# Reviewing a minibinder for a predicted phage recombinase

The binder covers a largely nonpolar patch of strands and loops, edged by acidic side chains, on a predicted RecA/RadA-family phage recombinase from Alphaproteobacteria. Plausible as they may be, all structures and binding effects here are computed, not measured.

Target: MATNFIQPGDTLTIPAPFDVLSGGIVIAGNIVGIAQGDALAGADLDVKTSGVWTLSKVGADDIELGAPLYWDDSAELVTITATDNTRLGTAAEAAGASVGSVAVKLIQL

Starting binder: SSPEEEYRRMMDSFQEGFGETVLKQWDRKGIPRSKRKEILEAILERSGNYSPAFQEEIRKAIAELS

Predicted complex (target, then binder):
Amino acid sequence: MATNFIQPGDTLTIPAPFDVLSGGIVIAGNIVGIAQGDALAGADLDVKTSGVWTLSKVGADDIELGAPLYWDDSAELVTITATDNTRLGTAAEAAGASVGSVAVKLIQL
Amino acid sequence: SSPEEEYRRMMDSFQEGFGETVLKQWDRKGIPRSKRKEILEAILERSGNYSPAFQEEIRKAIAELS
Repeated sequence: MATNFIQPGDTLTIPAPFDVLSGGIVIAGNIVGIAQGDALAGADLDVKTSGVWTLSKVGADDIELGAPLYWDDSAELVTITATDNTRLGTAAEAAGASVGSVAVKLIQL
Repeated sequence: SSPEEEYRRMMDSFQEGFGETVLKQWDRKGIPRSKRKEILEAILERSGNYSPAFQEEIRKAIAELS
């Protein structure tokens, strides 16, 4: 199945704010993105700021398709809880309680 | 908007919120002051295409960690 990302210029090169592994969430400044490779803190890191990505979620959350989703940077999990968390995107699939991951369509801030 | 405008907006967003978001995350992760300084120095070294205001913010943060 072909993946269709239509957001030209959606890869941003920034200095990594932490040691990161490919696939990790990066929140730096007012941007949110997915690390496209491993980087030590301070090194150049490519991040994708758009697309649909599978991310770990709060297991107890019962997520419906289309629900707004947030990133809890302390737990490093996607959650439906907005308070004290960063808006990340929108659920691209339903993921009920006890499910450990969810597909997220990232938003641009 | 054009790809160039989108890229510029994202780079502006990175710069505008950097201190608040990154420092807050460093506090939560318990990153030692010496490591924070090391990271900021690495960022400053690569900051030639960033705004002078951002560069100054980084310099001040480094000075406060000495």

The 66-residue binder lays its first helix across target Leu12, Ile14, Pro15, Pro17 and Ala28, while its second helix meets target Ala41 and Gly42. Each mutant is built on and compared with the reference, the best design so far.

## 1. Positions 7, 13 and 42

If we introduce tyrosine 7 to arginine, serine 13 to leucine and alanine 42 to aspartate, we see much looser predicted binding. The original side chains touch target Leu12, Asn30 and Gly42, respectively. The mutant cannot be placed reliably, and no single mutation can be blamed.

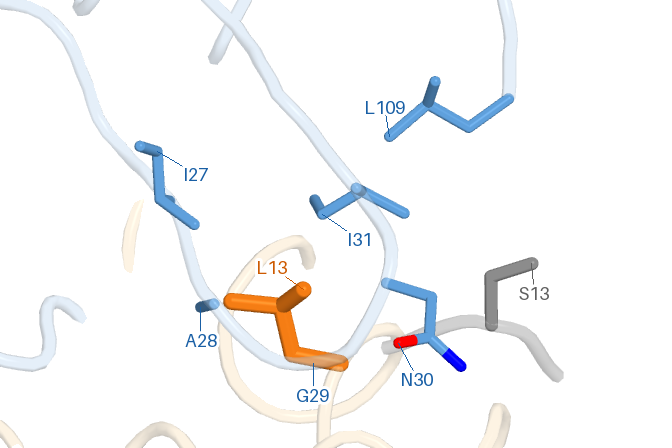
Serine 13 to leucine, overlaid on the reference pose near target Asn30, with the old side chain gray, the new one orange and target residues blue. Here and below, any dashes link polar atoms that lie close in one sampled model; the text follows the consensus of the predictions, so the two can differ.

## 2. Position 10

Relative to the reference, methionine 10 to arginine seems to leave predicted complex formation unaffected. Methionine lies against target Leu12, Ile31 and Thr49. Arginine gives up Ile31 but reaches Asp10 and hydrogen-bonds to Thr49, plausibly an even trade. The reference stays.

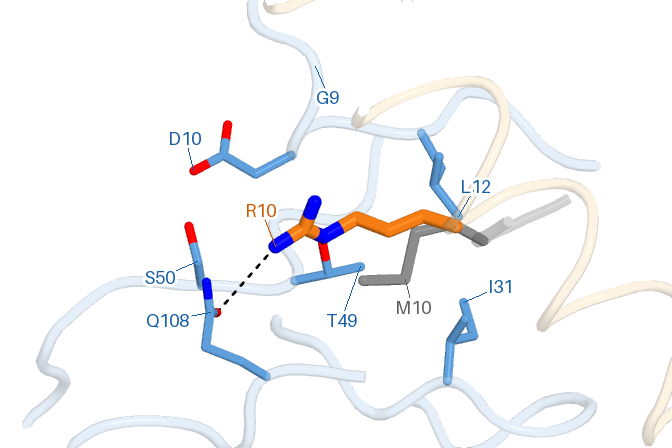
Methionine 10 to arginine among target Asp10, Leu12, Ile31 and Thr49.

## 3. Positions 6, 9 and 26

Per the model, combining glutamate 6 to alanine, arginine 9 to asparagine and tryptophan 26 to glutamine probably impairs recognition. Of these, only Trp26 has a steady contact, a hydrogen bond to the backbone of target Pro17, which glutamine does not reproduce. That loss is a likely cause, though it is not tested alone.

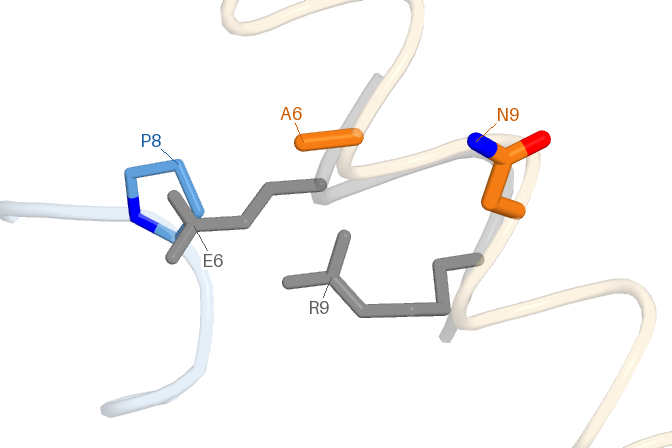
Glutamate 6 to alanine and arginine 9 to asparagine near target Pro8, with the old binder overlaid on the new pose.

## 4. Position 6

In this binder, glutamate 6 to aspartate does not alter predicted binding. Neither acid holds a steady contact with the target, so shortening this first-helix side chain probably matters little. Glu6 is retained.

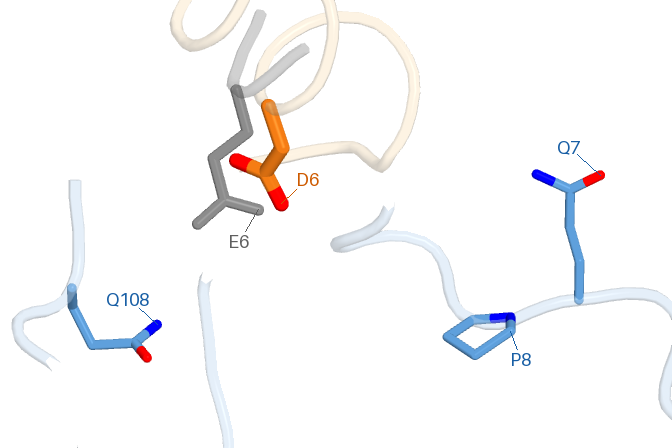
Glutamate 6 to aspartate near target Gln7, Pro8 and Gln108.

## 5. Position 39

The modelled interaction between the target and the isoleucine 39 to leucine mutant suffers. Isoleucine rests against target Ala41 from the second helix, whereas the mutant has no dependable placement. These side chains are isomers, which suggests that shape matters here.

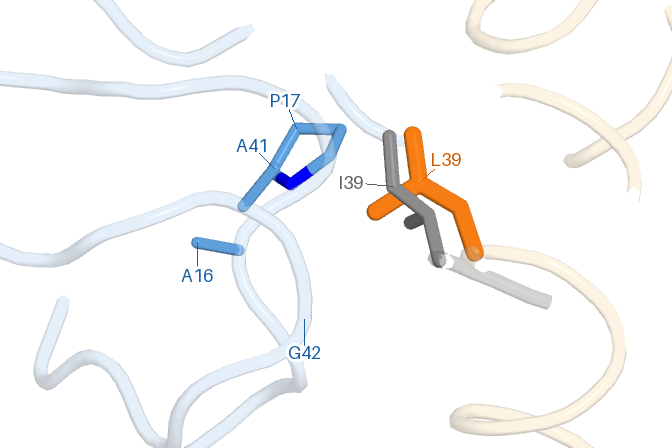
Isoleucine 39 to leucine beside target Pro17 and Ala41.

## 6. Position 42

Carrying alanine 42 to glycine, the design is predicted to be a weaker binder than the reference. The alanine methyl group touches target Gly42, and that contact disappears with it. Glycine may also loosen the second helix.

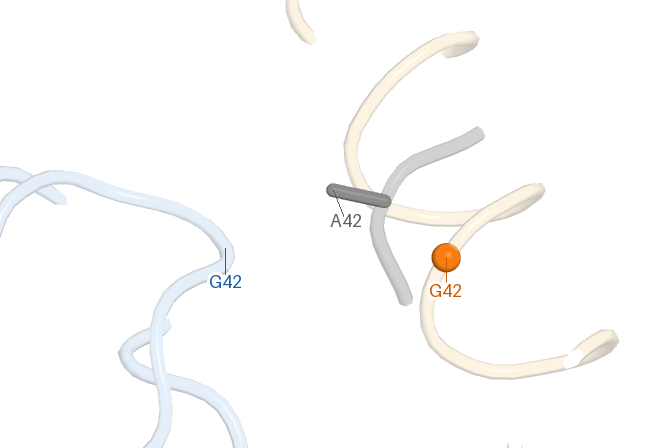
Alanine 42 to glycine opposite target Gly42.

## 7. Positions 6, 11 and 14

If we introduce glutamate 6 to leucine, methionine 11 to isoleucine and phenylalanine 14 to glycine, the prediction is far looser binding. In the reference, Met11 touches target Leu12, and Phe14 covers target Ile14, Pro15 and Ala28. The mutant's position is uncertain. Removing the ring from this nonpolar patch is the leading suspect, but remains unproven.

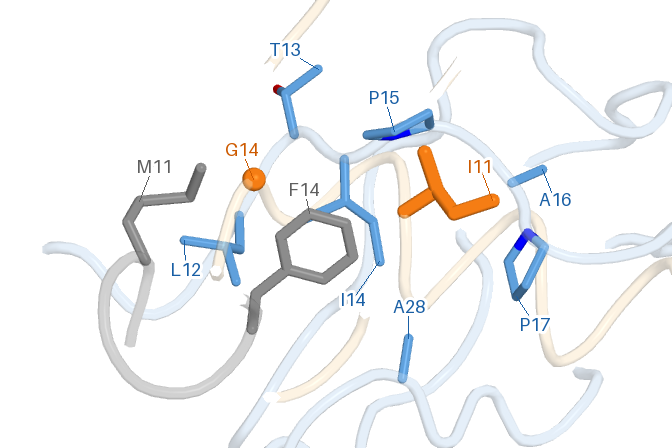
Phenylalanine 14 to glycine and methionine 11 to isoleucine, overlaid on the reference pose near target Leu12, Ile14, Pro15 and Ala28.

## 8. Position 42

Relative to the reference, alanine 42 to leucine appears to leave modelled complex formation unchanged. Leucine meets target Gly42 just as alanine does and finds no new partner. A methyl group seems sufficient, and Ala42 stays.

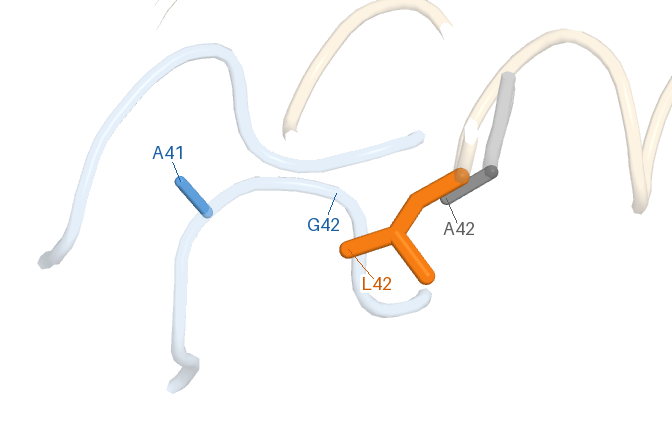
Alanine 42 to leucine beside target Ala41 and Gly42.

## 9. Positions 6, 11 and 18

Per the model, glutamate 6 to arginine, methionine 11 to phenylalanine and phenylalanine 18 to leucine together probably impair recognition severely. Beforehand, Met11 contacts target Leu12, binder Phe18 only grazes target Gly29, and Glu6 has no steady partner. No trustworthy complex emerges to show the cause.

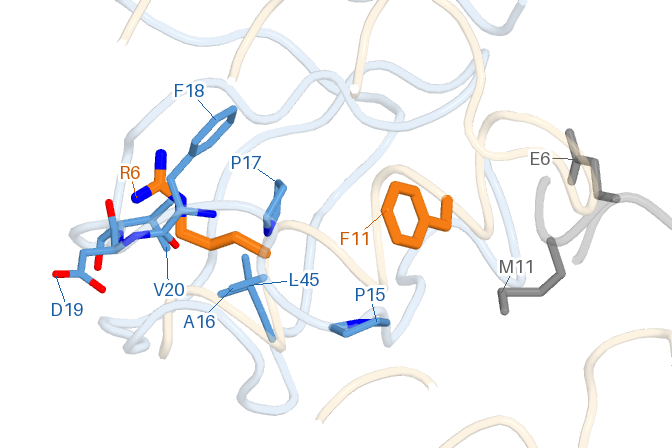
Glutamate 6 to arginine and methionine 11 to phenylalanine, overlaid on the reference pose, with target Pro15 through Val20 and Leu45.

## 10. Positions 10, 21 and 50

In this binder, combining methionine 10 to threonine, threonine 21 to glutamine and tyrosine 50 to leucine sharply reduces predicted binding. Met10 normally reaches target Leu12, Ile31 and Thr49, Thr21 hydrogen-bonds to the target Gly29 backbone, and Tyr50 leans on target Pro15. The mutant docks unreliably, and the mutations' effects cannot be separated.

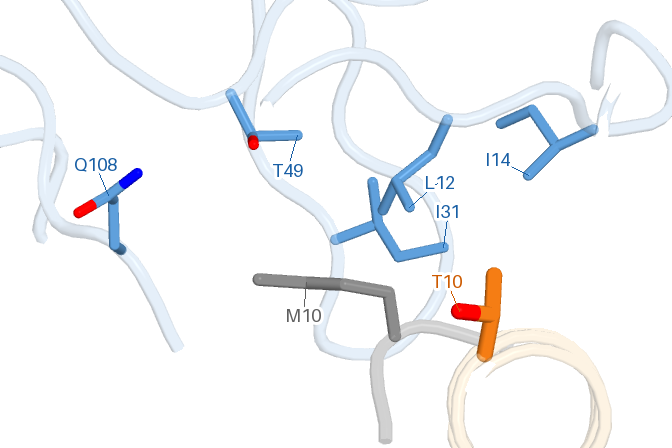
Methionine 10 to threonine near target Leu12, Ile31 and Thr49.

## 11. Position 39

The computed interaction between the target and the isoleucine 39 to threonine mutant benefits greatly, making it the new reference. Threonine keeps the contact with target Ala41. Elsewhere, binder Lys35 gains a salt bridge with target Asp19 and binder Thr21 meets target Ala28, although binder Ser13 loses its backbone-to-backbone hydrogen bond with target Asn30. Threonine is beta-branched like isoleucine but smaller and polar, which may let the second helix settle beside this acidic edge.

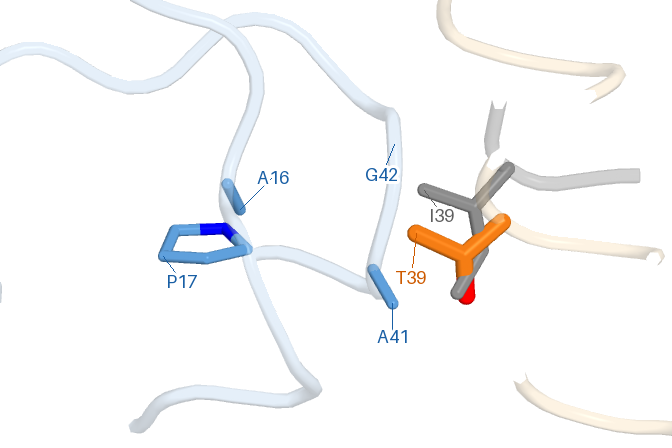
Isoleucine 39 to threonine beside target Pro17 and Ala41.

## 12. Position 2

Carrying serine 2 to leucine, the design is expected to bind more weakly than the reference. Serine, in the opening loop, has no steady partner, and leucine merely brushes target Asn4. The contacts do not explain the decline.

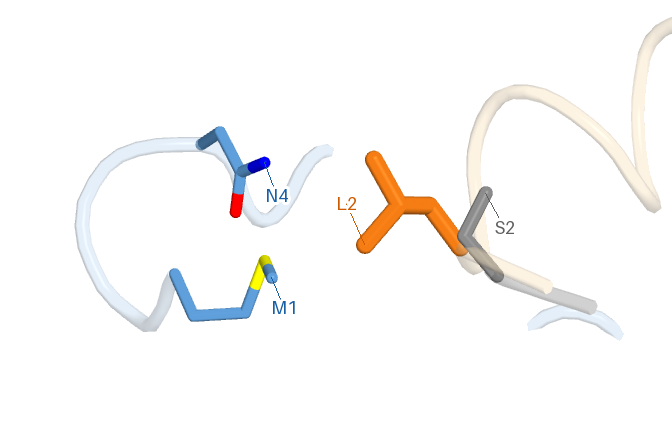
Serine 2 to leucine near target Met1 and Asn4, with the old binder overlaid on the new pose.

## 13. Positions 2, 10 and 13

If we introduce serine 2 to leucine, methionine 10 to arginine and serine 13 to alanine, we see looser predicted binding. Arg10 keeps methionine's contacts with target Leu12 and Ile31, loses Leu109 and hydrogen-bonds to Thr49. Ala13, like serine, sits against target Asn30. Leu2 makes no steady contact but, being unfavorable alone, may be responsible.

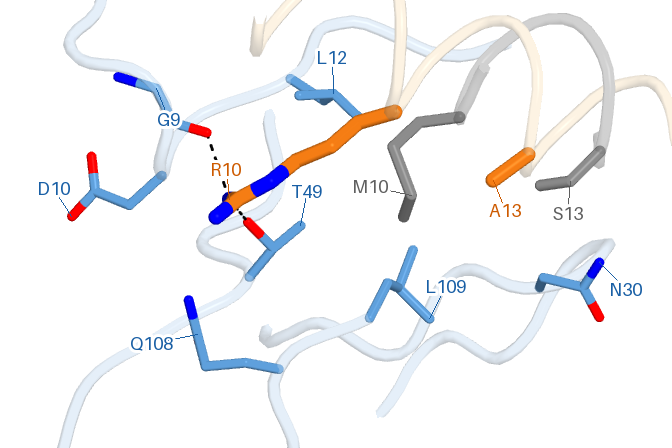
Methionine 10 to arginine and serine 13 to alanine near target Leu12, Asn30, Thr49 and Leu109.

## 14. Positions 10, 13 and 24

Relative to the reference, the combination of methionine 10 to arginine, serine 13 to alanine and lysine 24 to proline seems to favor complex formation in the model. All three are carried forward. Arg10 retains target Leu12 and trades Ile31 and Leu109 for a hydrogen-bonded contact with Thr49. Ala13 touches target Asn30 without serine's hydrogen bond.

Neither Lys24 nor Pro24 steadily contacts the target, and proline usually strains a helix. This mutant differs from the previous one at both positions 2 and 24, so no single mutation earns the credit.

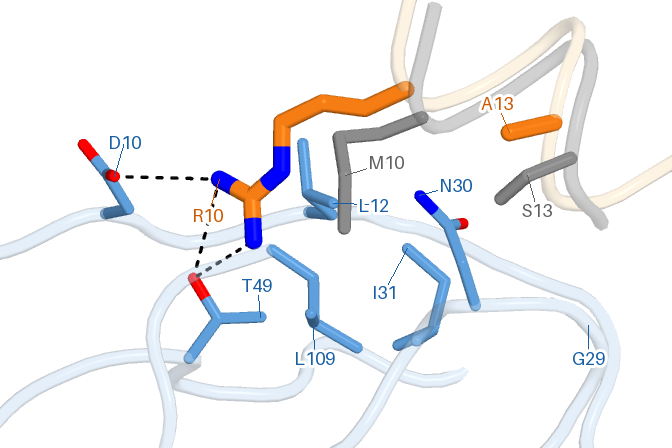
Methionine 10 to arginine and serine 13 to alanine near target Leu12, Asn30, Ile31 and Thr49.

## 15. Positions 11, 17 and 22

Per the model, methionine 11 to tyrosine, glycine 17 to asparagine and valine 22 to tyrosine probably impair recognition drastically. In the reference, Met11 meets target Ile14, Gly17 skims target Gly29, and Val22 fits against target Pro17 and Ala28. Every replacement is bulkier, so crowding is plausible, but the mutant's placement is too uncertain to confirm it.

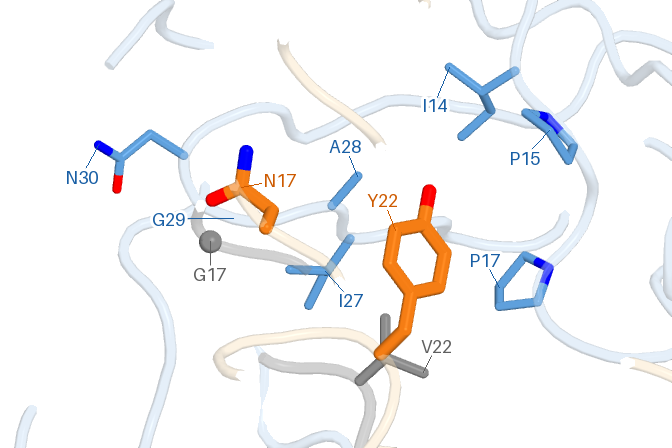
Valine 22 to tyrosine and glycine 17 to asparagine near target Pro17, Ala28 and Gly29.

## 16. Position 39

In this binder, threonine 39 to leucine greatly reduces predicted binding. Leucine still touches target Ala41, but binder Met11 and Phe14 lose target Ile14 and Pro15, respectively, and binder Lys29 loses its salt bridge with target Glu76. Leucine has now fared worse than both beta-branched residues, perhaps because its bulk farther from the backbone shifts the binder.

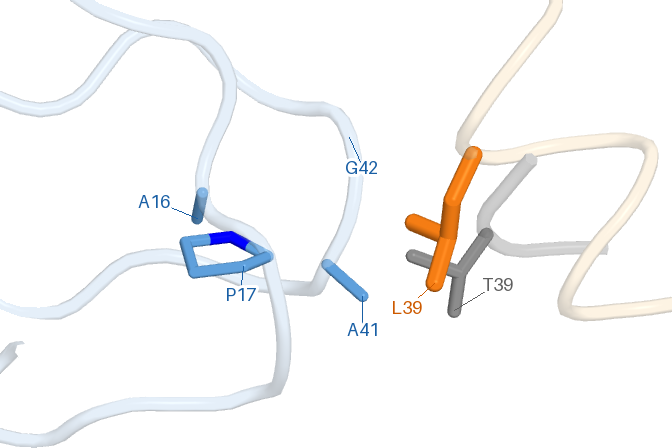
Threonine 39 to leucine beside target Pro17 and Ala41.

## 17. Positions 7, 14 and 46

The modelled interaction between the target and the mutant carrying tyrosine 7 to tryptophan, phenylalanine 14 to tyrosine and arginine 46 to tryptophan suffers badly. The binder docks differently: position 7 leaves target Leu12 for Val99 and Gly100, position 14 leaves its nonpolar patch for target Ala75 and Leu77, and position 46 exchanges its hydrogen bond to target Gly42 for contact with Ala60. The original site apparently does not suit this combination.

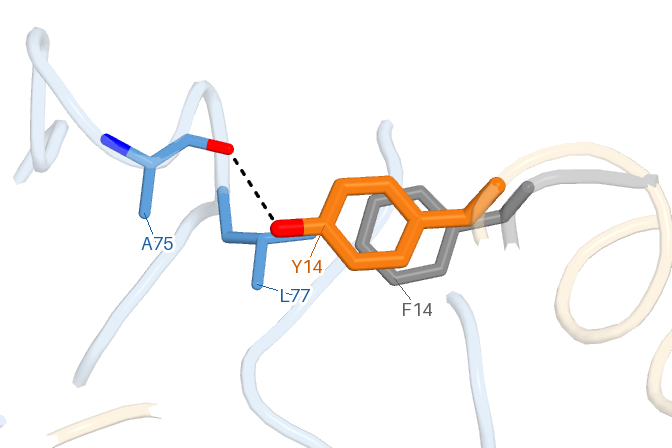
Phenylalanine 14 to tyrosine near target Ala75 and Leu77, with the old binder overlaid on the new pose.

## The resulting design

The best design is mutant 14, which carries Arg10, Ala13, Pro24 and Thr39. It is predicted to bind far better than the starting binder, with a confidently modelled interface.

Final binder: SSPEEEYRRRMDAFQEGFGETVLPQWDRKGIPRSKRKETLEAILERSGNYSPAFQEEIRKAIAELS

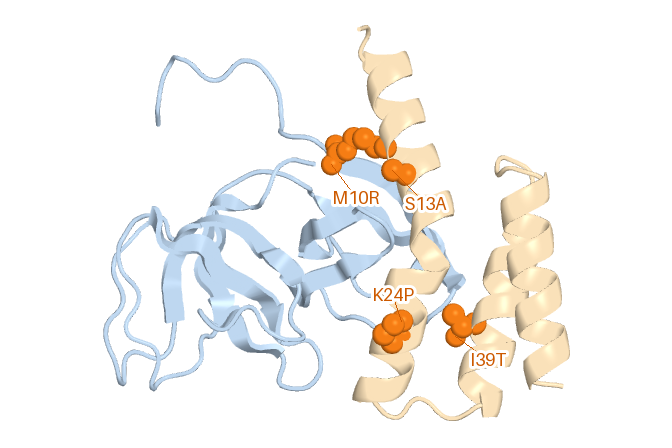
The final complex, with the target pale blue, the binder pale orange and side chains that differ from the start as orange spheres.

## What this target wants

The predictions favor a nonpolar center: binder Phe14 over target Ile14, Pro15, Ala28 and Ile31, flanked by binder Tyr7, Met11, Val22, Ile43 and Tyr50. Around it, binder Thr21, Gln25, Trp26 and Arg46 hydrogen-bond to the target backbone, while binder Arg28, Lys29 and Lys35 pair with target Asp73, Glu76 and Asp19, respectively. None of these binder residues is mutated alone, so their individual importance is inferred.

The clearest predicted preference is for small, beta-branched threonine at binder position 39. Position 42 accepts alanine or leucine, and position 10 accepts a long side chain, methionine or arginine, against target Leu12. The predictions argue against leucine at binder positions 2 and 39, glycine at 42, and combined mutations that strip or enlarge the central side chains.